Student: An aspartate on this target, the bacterial large ribosomal subunit protein bL21, sits ringed by nanobody side chains. The target sequence is MFAVIRTGGKQYRVAENDVIKIEKLAGEPGDAVSFGEVLMIGGEGDAKIGAPLVEGATVQAEVVEQMRNKKVIIFKKRRRQNSRRKNGHRQHQSIVRITGISA

The starting nanobody, numbered sequentially along its chain, is EVQLVESGGGVVQPGGSLRLSCAASGFTISSYPMYWYRQAAGIERELIASISITGYIYYADSVKGRFTISRDNSENTMYLQMNSLRAEDTGLYYCVKSEIYKAGGGPPPRVWGQGTLVTVSS

Backbone model:
């Protein structure tokens, strides 16, 4: 059984015990979170398709880790002029474990 | 009424050990995420350990390998075993309960205990 959820403006296909990276959630490792925007549930029997959401459906998860991607600093010293483009950018993501799908 | 009562703090020499307890009342401790935070003087509160509803455990790098979080559901109590204590472990240690929250909302509400002081001094 799987669900498609929408969170952080993106969609994710999930099943119980999946560990996924998603757009950052508020909270700390260990927090229990509920995803209320369920677009469909499938995988066994008839699929439930949301219009746009499957009513009464939720997906439960736990926050495993709050991540910040390292800044990447690229020094170019090939041939051209050097130097370098210095790019500092951070993506903030959460790692969550799916603990249940309720329909 | 939800209450968290910490105990076990005290003065200890570097390299020593302490065990903190957090007795919970007004809720079942295994039904909510639980945390230990600490706060040294002049510094923001730091999450040091958590135990989730399903028993998943997190440690901050600063305490990993030295501290052990656990809970005893029959006594409705959470513990923090602190070994190999260092001066930088000095601070107020808080027991914290969190609510379950909806994705896309703000940070989950938390209930804090009063804190128990740990002093590691030479």

What holds the two together?

Tutor: Structures and outcomes here are all computed, not measured, with each swap judged by its predicted interface. That aspartate, Asp31, hydrogen-bonds with binder Tyr35 and Ser98 and forms a salt bridge with binder Arg110. Nearby, the CDR3 backbone pairs with target Ala32 and Ser34, while CDR2 reaches target Glu62.

Student: What does Y56R/K102F do?

Tutor: It is predicted to boost binding and becomes the incumbent, the design that further swaps build on. In CDR2, Tyr56 lies against target Val64 and Arg97; Arg56 keeps only Arg97, despite their like charges. In CDR3, Lys102 grazes target Val33 and Ser34, whereas Phe102 rests against Ser34. That closer packing may help, but neither swap is tested alone.

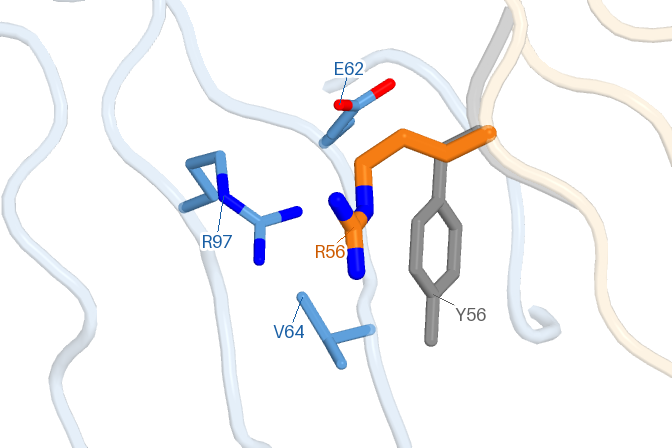
Y56R beside target Glu62, Val64 and Arg97, with the old side chain gray, the new one orange and target residues blue. Throughout, dashed lines are the polar contacts of just the one model drawn; a bond that most other predictions lack is treated as absent in the text.

Student: What about Y101I in CDR3?

Tutor: This is predicted to destabilize the complex greatly. Binder Tyr101 covers target Ala26, Asp31, Ala32 and Val33 and hydrogen-bonds to the Ala26 backbone. Isoleucine preserves the backbone pairing but loses Ala26 and the packing against Ala32. Although binder Ile100 gains target Val33, the tyrosine's reach seems to matter more.

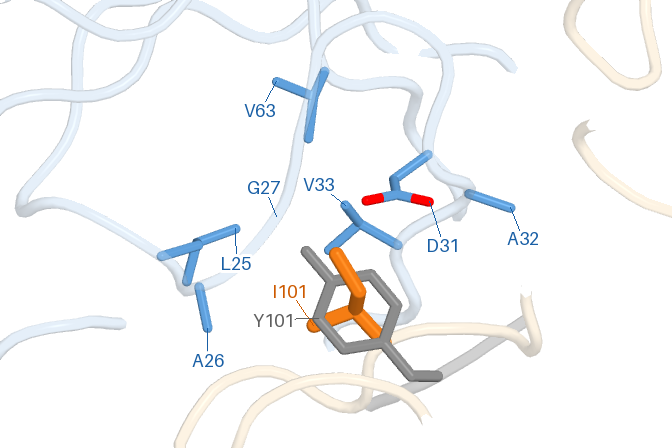
Y101I with target Ala26, Asp31, Ala32 and Val33.

Student: And P33H/P107M?

Tutor: Predicted binding diminishes sharply. Pro33 in CDR1 nestles against target Gly30, Asp31 and Ala32, and Pro107 in CDR3 against target Ala26. The mutant cannot be placed reliably, so crowding or lost loop rigidity is only a guess.

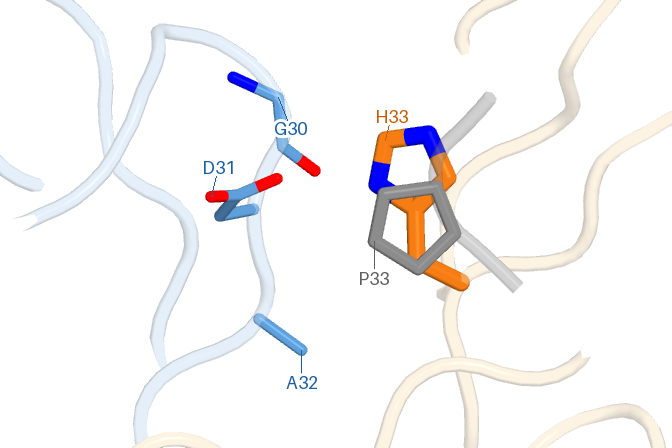
P33H with target Gly30, Asp31 and Ala32.

Student: How does R110K fare?

Tutor: It is predicted to diminish binding greatly. Both CDR3 side chains form a salt bridge with target Asp31, so the contacts don't explain it. Perhaps arginine's flat, branched tip fits better.

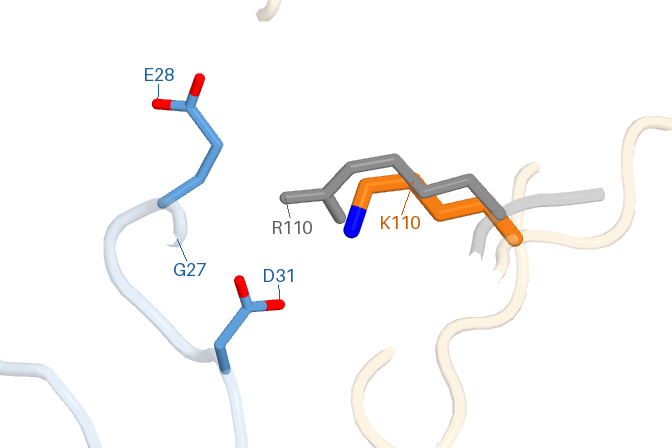
R110K with target Gly27, Glu28 and Asp31.

Student: What happens with Y101R/F102V?

Tutor: The modelled complex is destabilized. Binder Arg101 keeps the hydrogen bond to target Ala26 and reaches Leu25, but stops packing against Asp31, Ala32 and Val33. Binder Val102 only brushes target Ser34, and binder Ser98 loses its bond to Asp31. These losses apparently outweigh gains elsewhere, including a salt bridge from binder Arg56 to target Glu62.

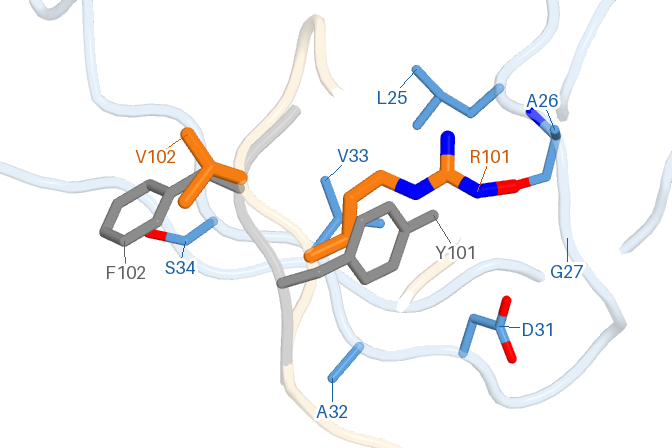
Y101R/F102V with target Leu25, Ala26, Asp31 and Ser34.

Student: And T54S/F102R?

Tutor: That pair is predicted to diminish binding. In CDR2, Ser54 still hydrogen-bonds to target Glu62 but lacks threonine's packing against it. Binder Arg102 merely skims target Val33, Ser34 and Gly36, where phenylalanine rests on Ser34. Either loss of packing could be responsible.

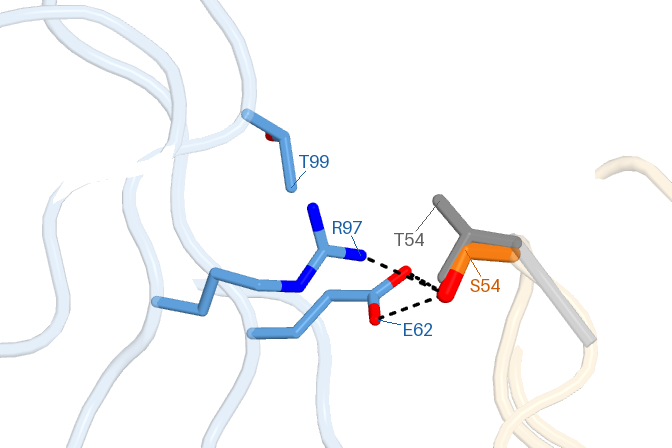
T54S with target Glu62, Arg97 and Thr99.

Student: What of R56K/A103M?

Tutor: Strong destabilization is predicted. In the incumbent, Arg56 leans on target Arg97, while Ala103 pairs backbones with target Ser34 and touches Phe35. Methionine might crowd that pairing, but the mutant has no trustworthy placement to check.

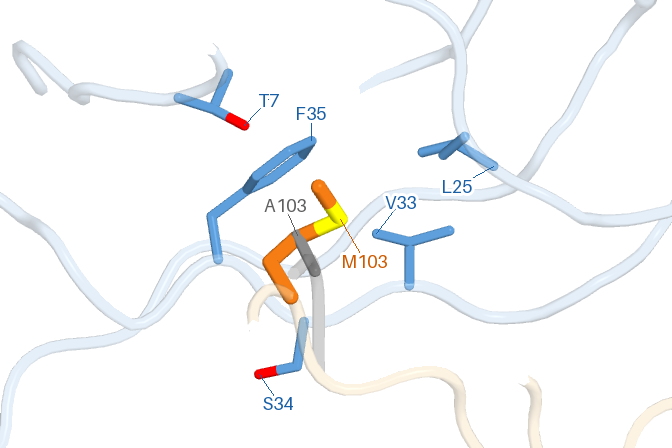
A103M with target Val33, Ser34 and Phe35.

Student: What does P108K do?

Tutor: It diminishes predicted binding. Pro108 in CDR3 lightly touches target Gly27 and Asp31, while lysine finds no lasting partner. Binder Tyr101 also stops packing against target Ala26, though binder Tyr35 and Arg56 gain contacts. The proline's rigid ring may shape the loop.

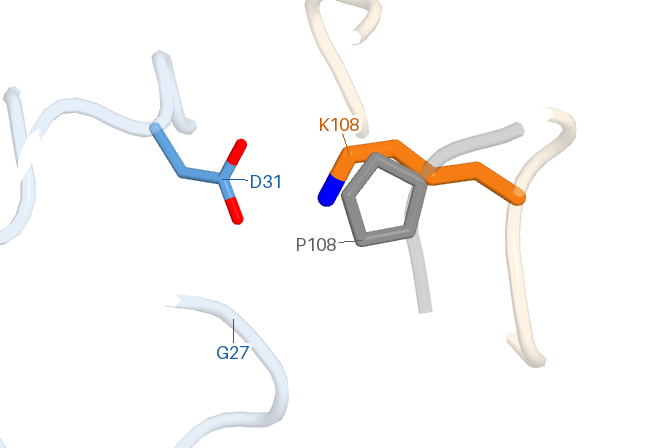
P108K with target Gly27 and Asp31.

Student: And P108N, at the same position?

Tutor: This one is predicted to destabilize the complex severely. Its placement is too uncertain to show asparagine's contacts, but two different replacements faring worse supports a structural role for proline.

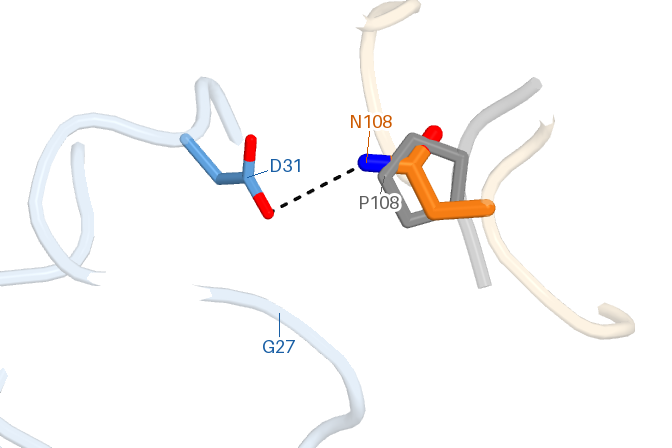
P108N with target Gly27 and Asp31.

Student: How about G106I?

Tutor: Binding is expected to diminish. Gly106 in CDR3 grazes target Ala26, and isoleucine makes no consistent contact. Binder Arg56 gains a salt bridge to target Glu62, but binder Tyr101 loses packing against target Ala26 and Ala32. Glycine may allow a bend that seats the tyrosine.

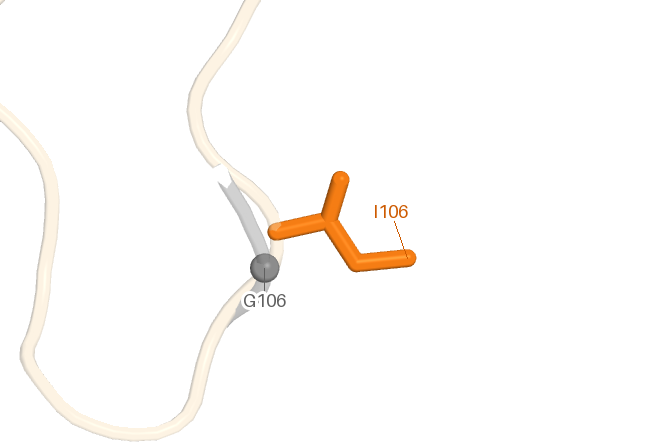
G106I, with no target residue near enough to draw.

Student: What comes of S50D/Y58H in CDR2?

Tutor: The predicted complex is greatly destabilized. Binder Ser50 hydrogen-bonds to the backbone of target Pro29, and binder Tyr58 lies against that proline. No dependable arrangement emerges for the mutant, though an acid might be unwelcome near target Glu28 and Asp31.

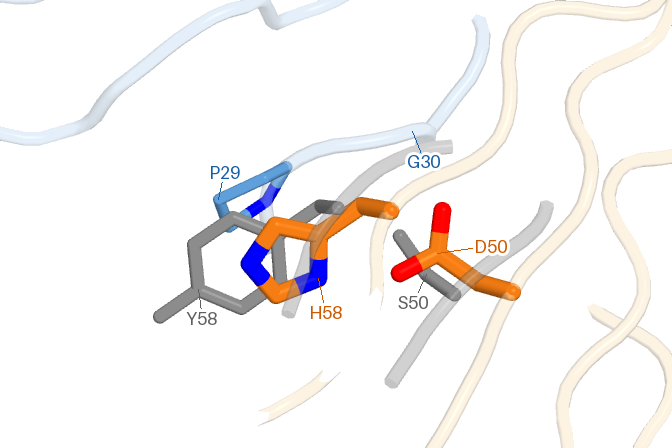
S50D/Y58H with target Pro29 and Gly30.

Student: And P109R?

Tutor: It is predicted to stabilize the complex, and this mutant becomes the incumbent. Neither residue at this CDR3 position steadily touches the target, so contacts offer no explanation. Added positive charge may suit the acidic site from a distance.

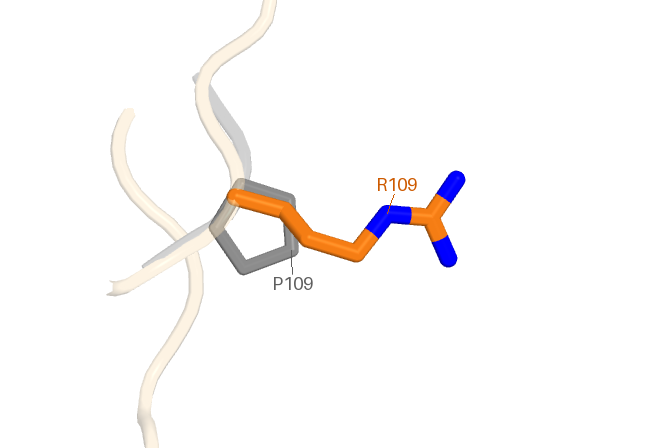
P109R, with no target residue near enough to draw.

Student: What about Y35D in CDR1?

Tutor: Predicted binding diminishes steeply. Binder Tyr35 hydrogen-bonds to both the backbone and side chain of target Asp31. The mutant's position is unresolved, but aspartate is probably too short for those bonds and could repel Asp31.

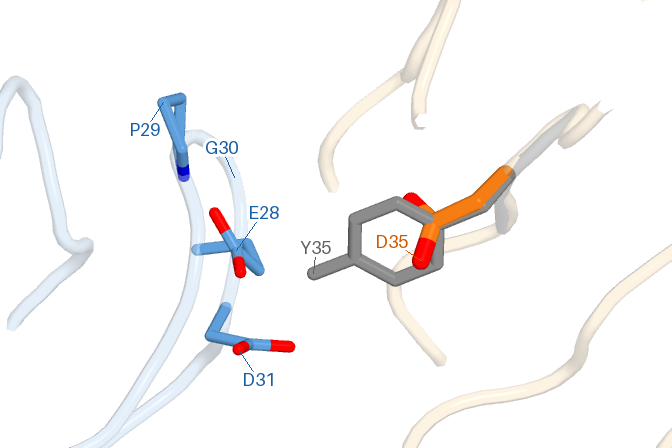
Y35D laid onto the earlier design's pose, with target Pro29 and Asp31.

Student: How does S98T/P108N turn out?

Tutor: It is predicted to destabilize the complex greatly. Binder Ser98 bonds to target Asp31, and binder Pro108 brushes target Ala26, Gly27 and Asp31; their replacements cannot be located with confidence. P108N alone is very damaging in the previous incumbent, so this says little about threonine.

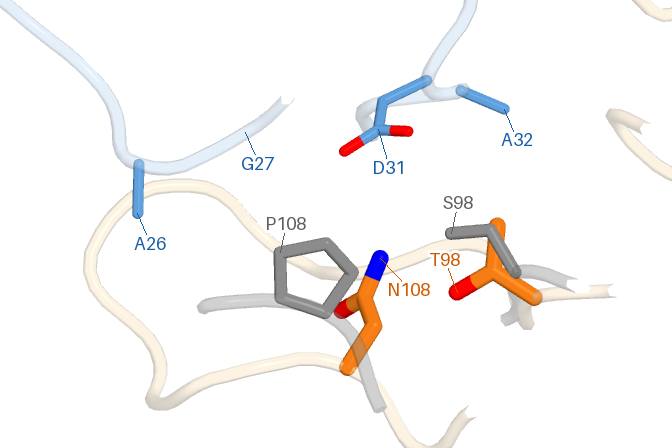
S98T/P108N with target Ala26, Gly27, Asp31 and Ala32.

Student: And S52H/I100L?

Tutor: Computed binding is much diminished. Binder Ser52 sits against target Gly30 and hydrogen-bonds to Glu62, while binder Ile100 touches target Ala32. Histidine may be too bulky, but the mutant's geometry is uncertain and the swaps cannot be separated.

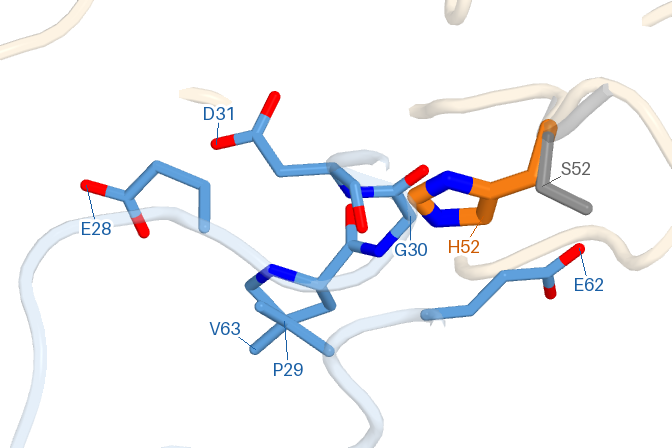
S52H laid onto the earlier design's pose, with target Gly30 and Glu62.

Student: What does R56Y/Y101V do?

Tutor: It strongly destabilizes the modelled complex. The restored binder Tyr56 touches target Arg97 without a charge conflict, but lacks arginine's current contact with target Glu62. Binder Val101 retains only the backbone pairing, and binder Phe102 loses target Gly36. Given Y101I, removing Tyr101 is the likelier cause.

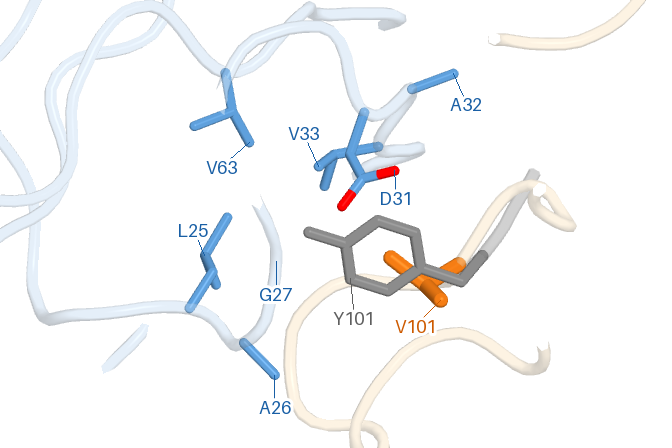
Y101V with target Ala26, Asp31, Ala32 and Val33.

Student: And Y101G/A103V?

Tutor: Binding is predicted to diminish greatly. Both binder positions keep their backbone bonds, and Val103 adds target Leu25 and Val33 to alanine's contact with Phe35. Gly101, however, has no side chain to replace the tyrosine's contacts, suggesting that backbone pairing alone is insufficient.

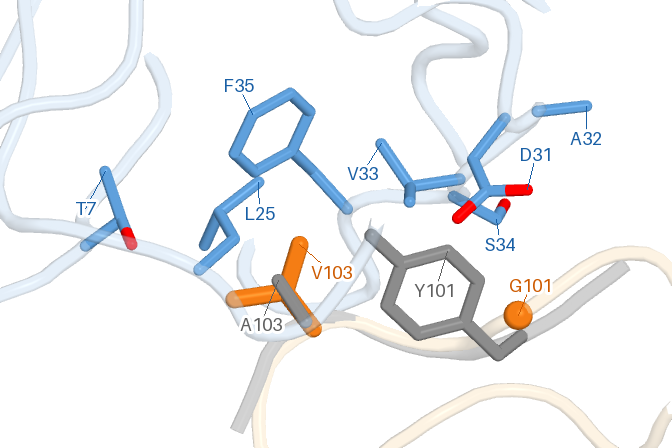
Y101G/A103V with target Leu25, Val33, Ser34 and Phe35.

Student: What happens with S50G/I100E?

Tutor: This mutant is predicted to boost binding and takes over as incumbent. Binder Gly50 gives up serine's bond to the target Pro29 backbone, but binder Tyr35 now bonds there and packs against target Asp31. Binder Glu100 touches target Ala32 as isoleucine does. Elsewhere in the binder, Ser52 gains packing while Pro33 and Thr54 lose some. Glycine may give Tyr35 room to settle, though either swap could supply the benefit.

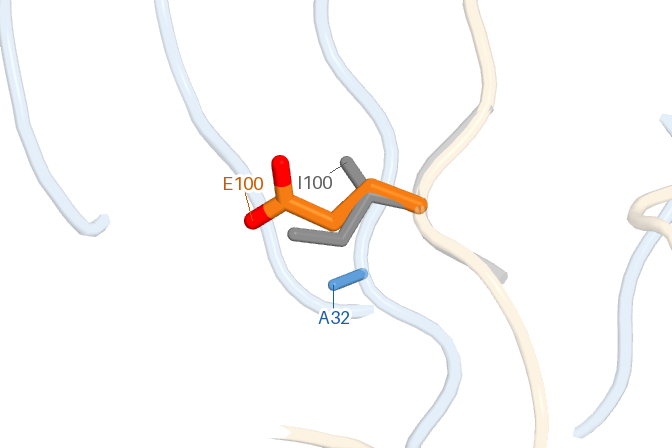
I100E with target Ala32.

Student: How about Y35R/S52Y?

Tutor: A large destabilization is predicted. Binder Arg35 keeps the bond to target Pro29 and trades tyrosine's contacts with Asp31 for a salt bridge. Binder Tyr52 hydrogen-bonds to the target Gly30 backbone instead of Glu62. Despite some gains elsewhere, binder Tyr58 loses target Gly30, Glu62 and Val64, perhaps displaced by the new bulk.

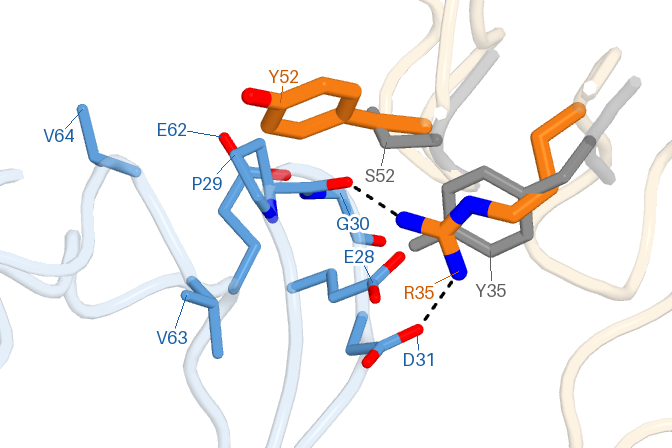
Y35R/S52Y with target Pro29, Gly30, Asp31 and Glu62.

Student: Which design comes out best overall?

Tutor: The one carrying S50G/Y56R/I100E/K102F/P109R, which has a confidently modelled interface and is predicted to bind far better than the start. Its sequence is EVQLVESGGGVVQPGGSLRLSCAASGFTISSYPMYWYRQAAGIERELIAGISITGRIYYADSVKGRFTISRDNSENTMYLQMNSLRAEDTGLYYCVKSEEYFAGGGPPRRVWGQGTLVTVSS

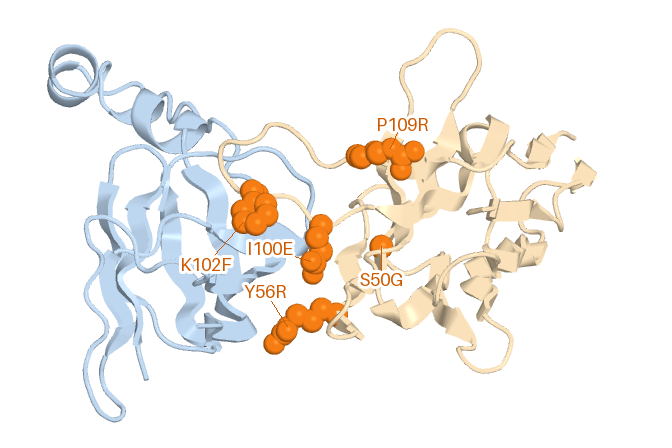
The final complex, with the target pale blue, the binder pale orange and side chains that differ from the start as orange spheres.

Student: So what does this target want from a binder?

Tutor: The predictions favor surrounding target Asp31 with binder Tyr35, Ser98 and Arg110, where lysine is a poor substitute for the arginine. They favor CDR3 backbone pairing with target Ala32 and Ser34, supported by binder Tyr101, whose ring and hydroxyl offer both packing and hydrogen bonding. Paired swaps suggest, less firmly, an aromatic at binder position 102, a small residue at 50, and Ser52, Thr54 and Tyr58 as hydrogen-bond partners for target Glu62.

Arginine is preferred over proline at binder position 109, but Gly106 and Pro108 are best kept, probably for loop shape. The predictions discourage aliphatic replacements for binder Tyr101, an acid at 35 and, tentatively, bulk at 52.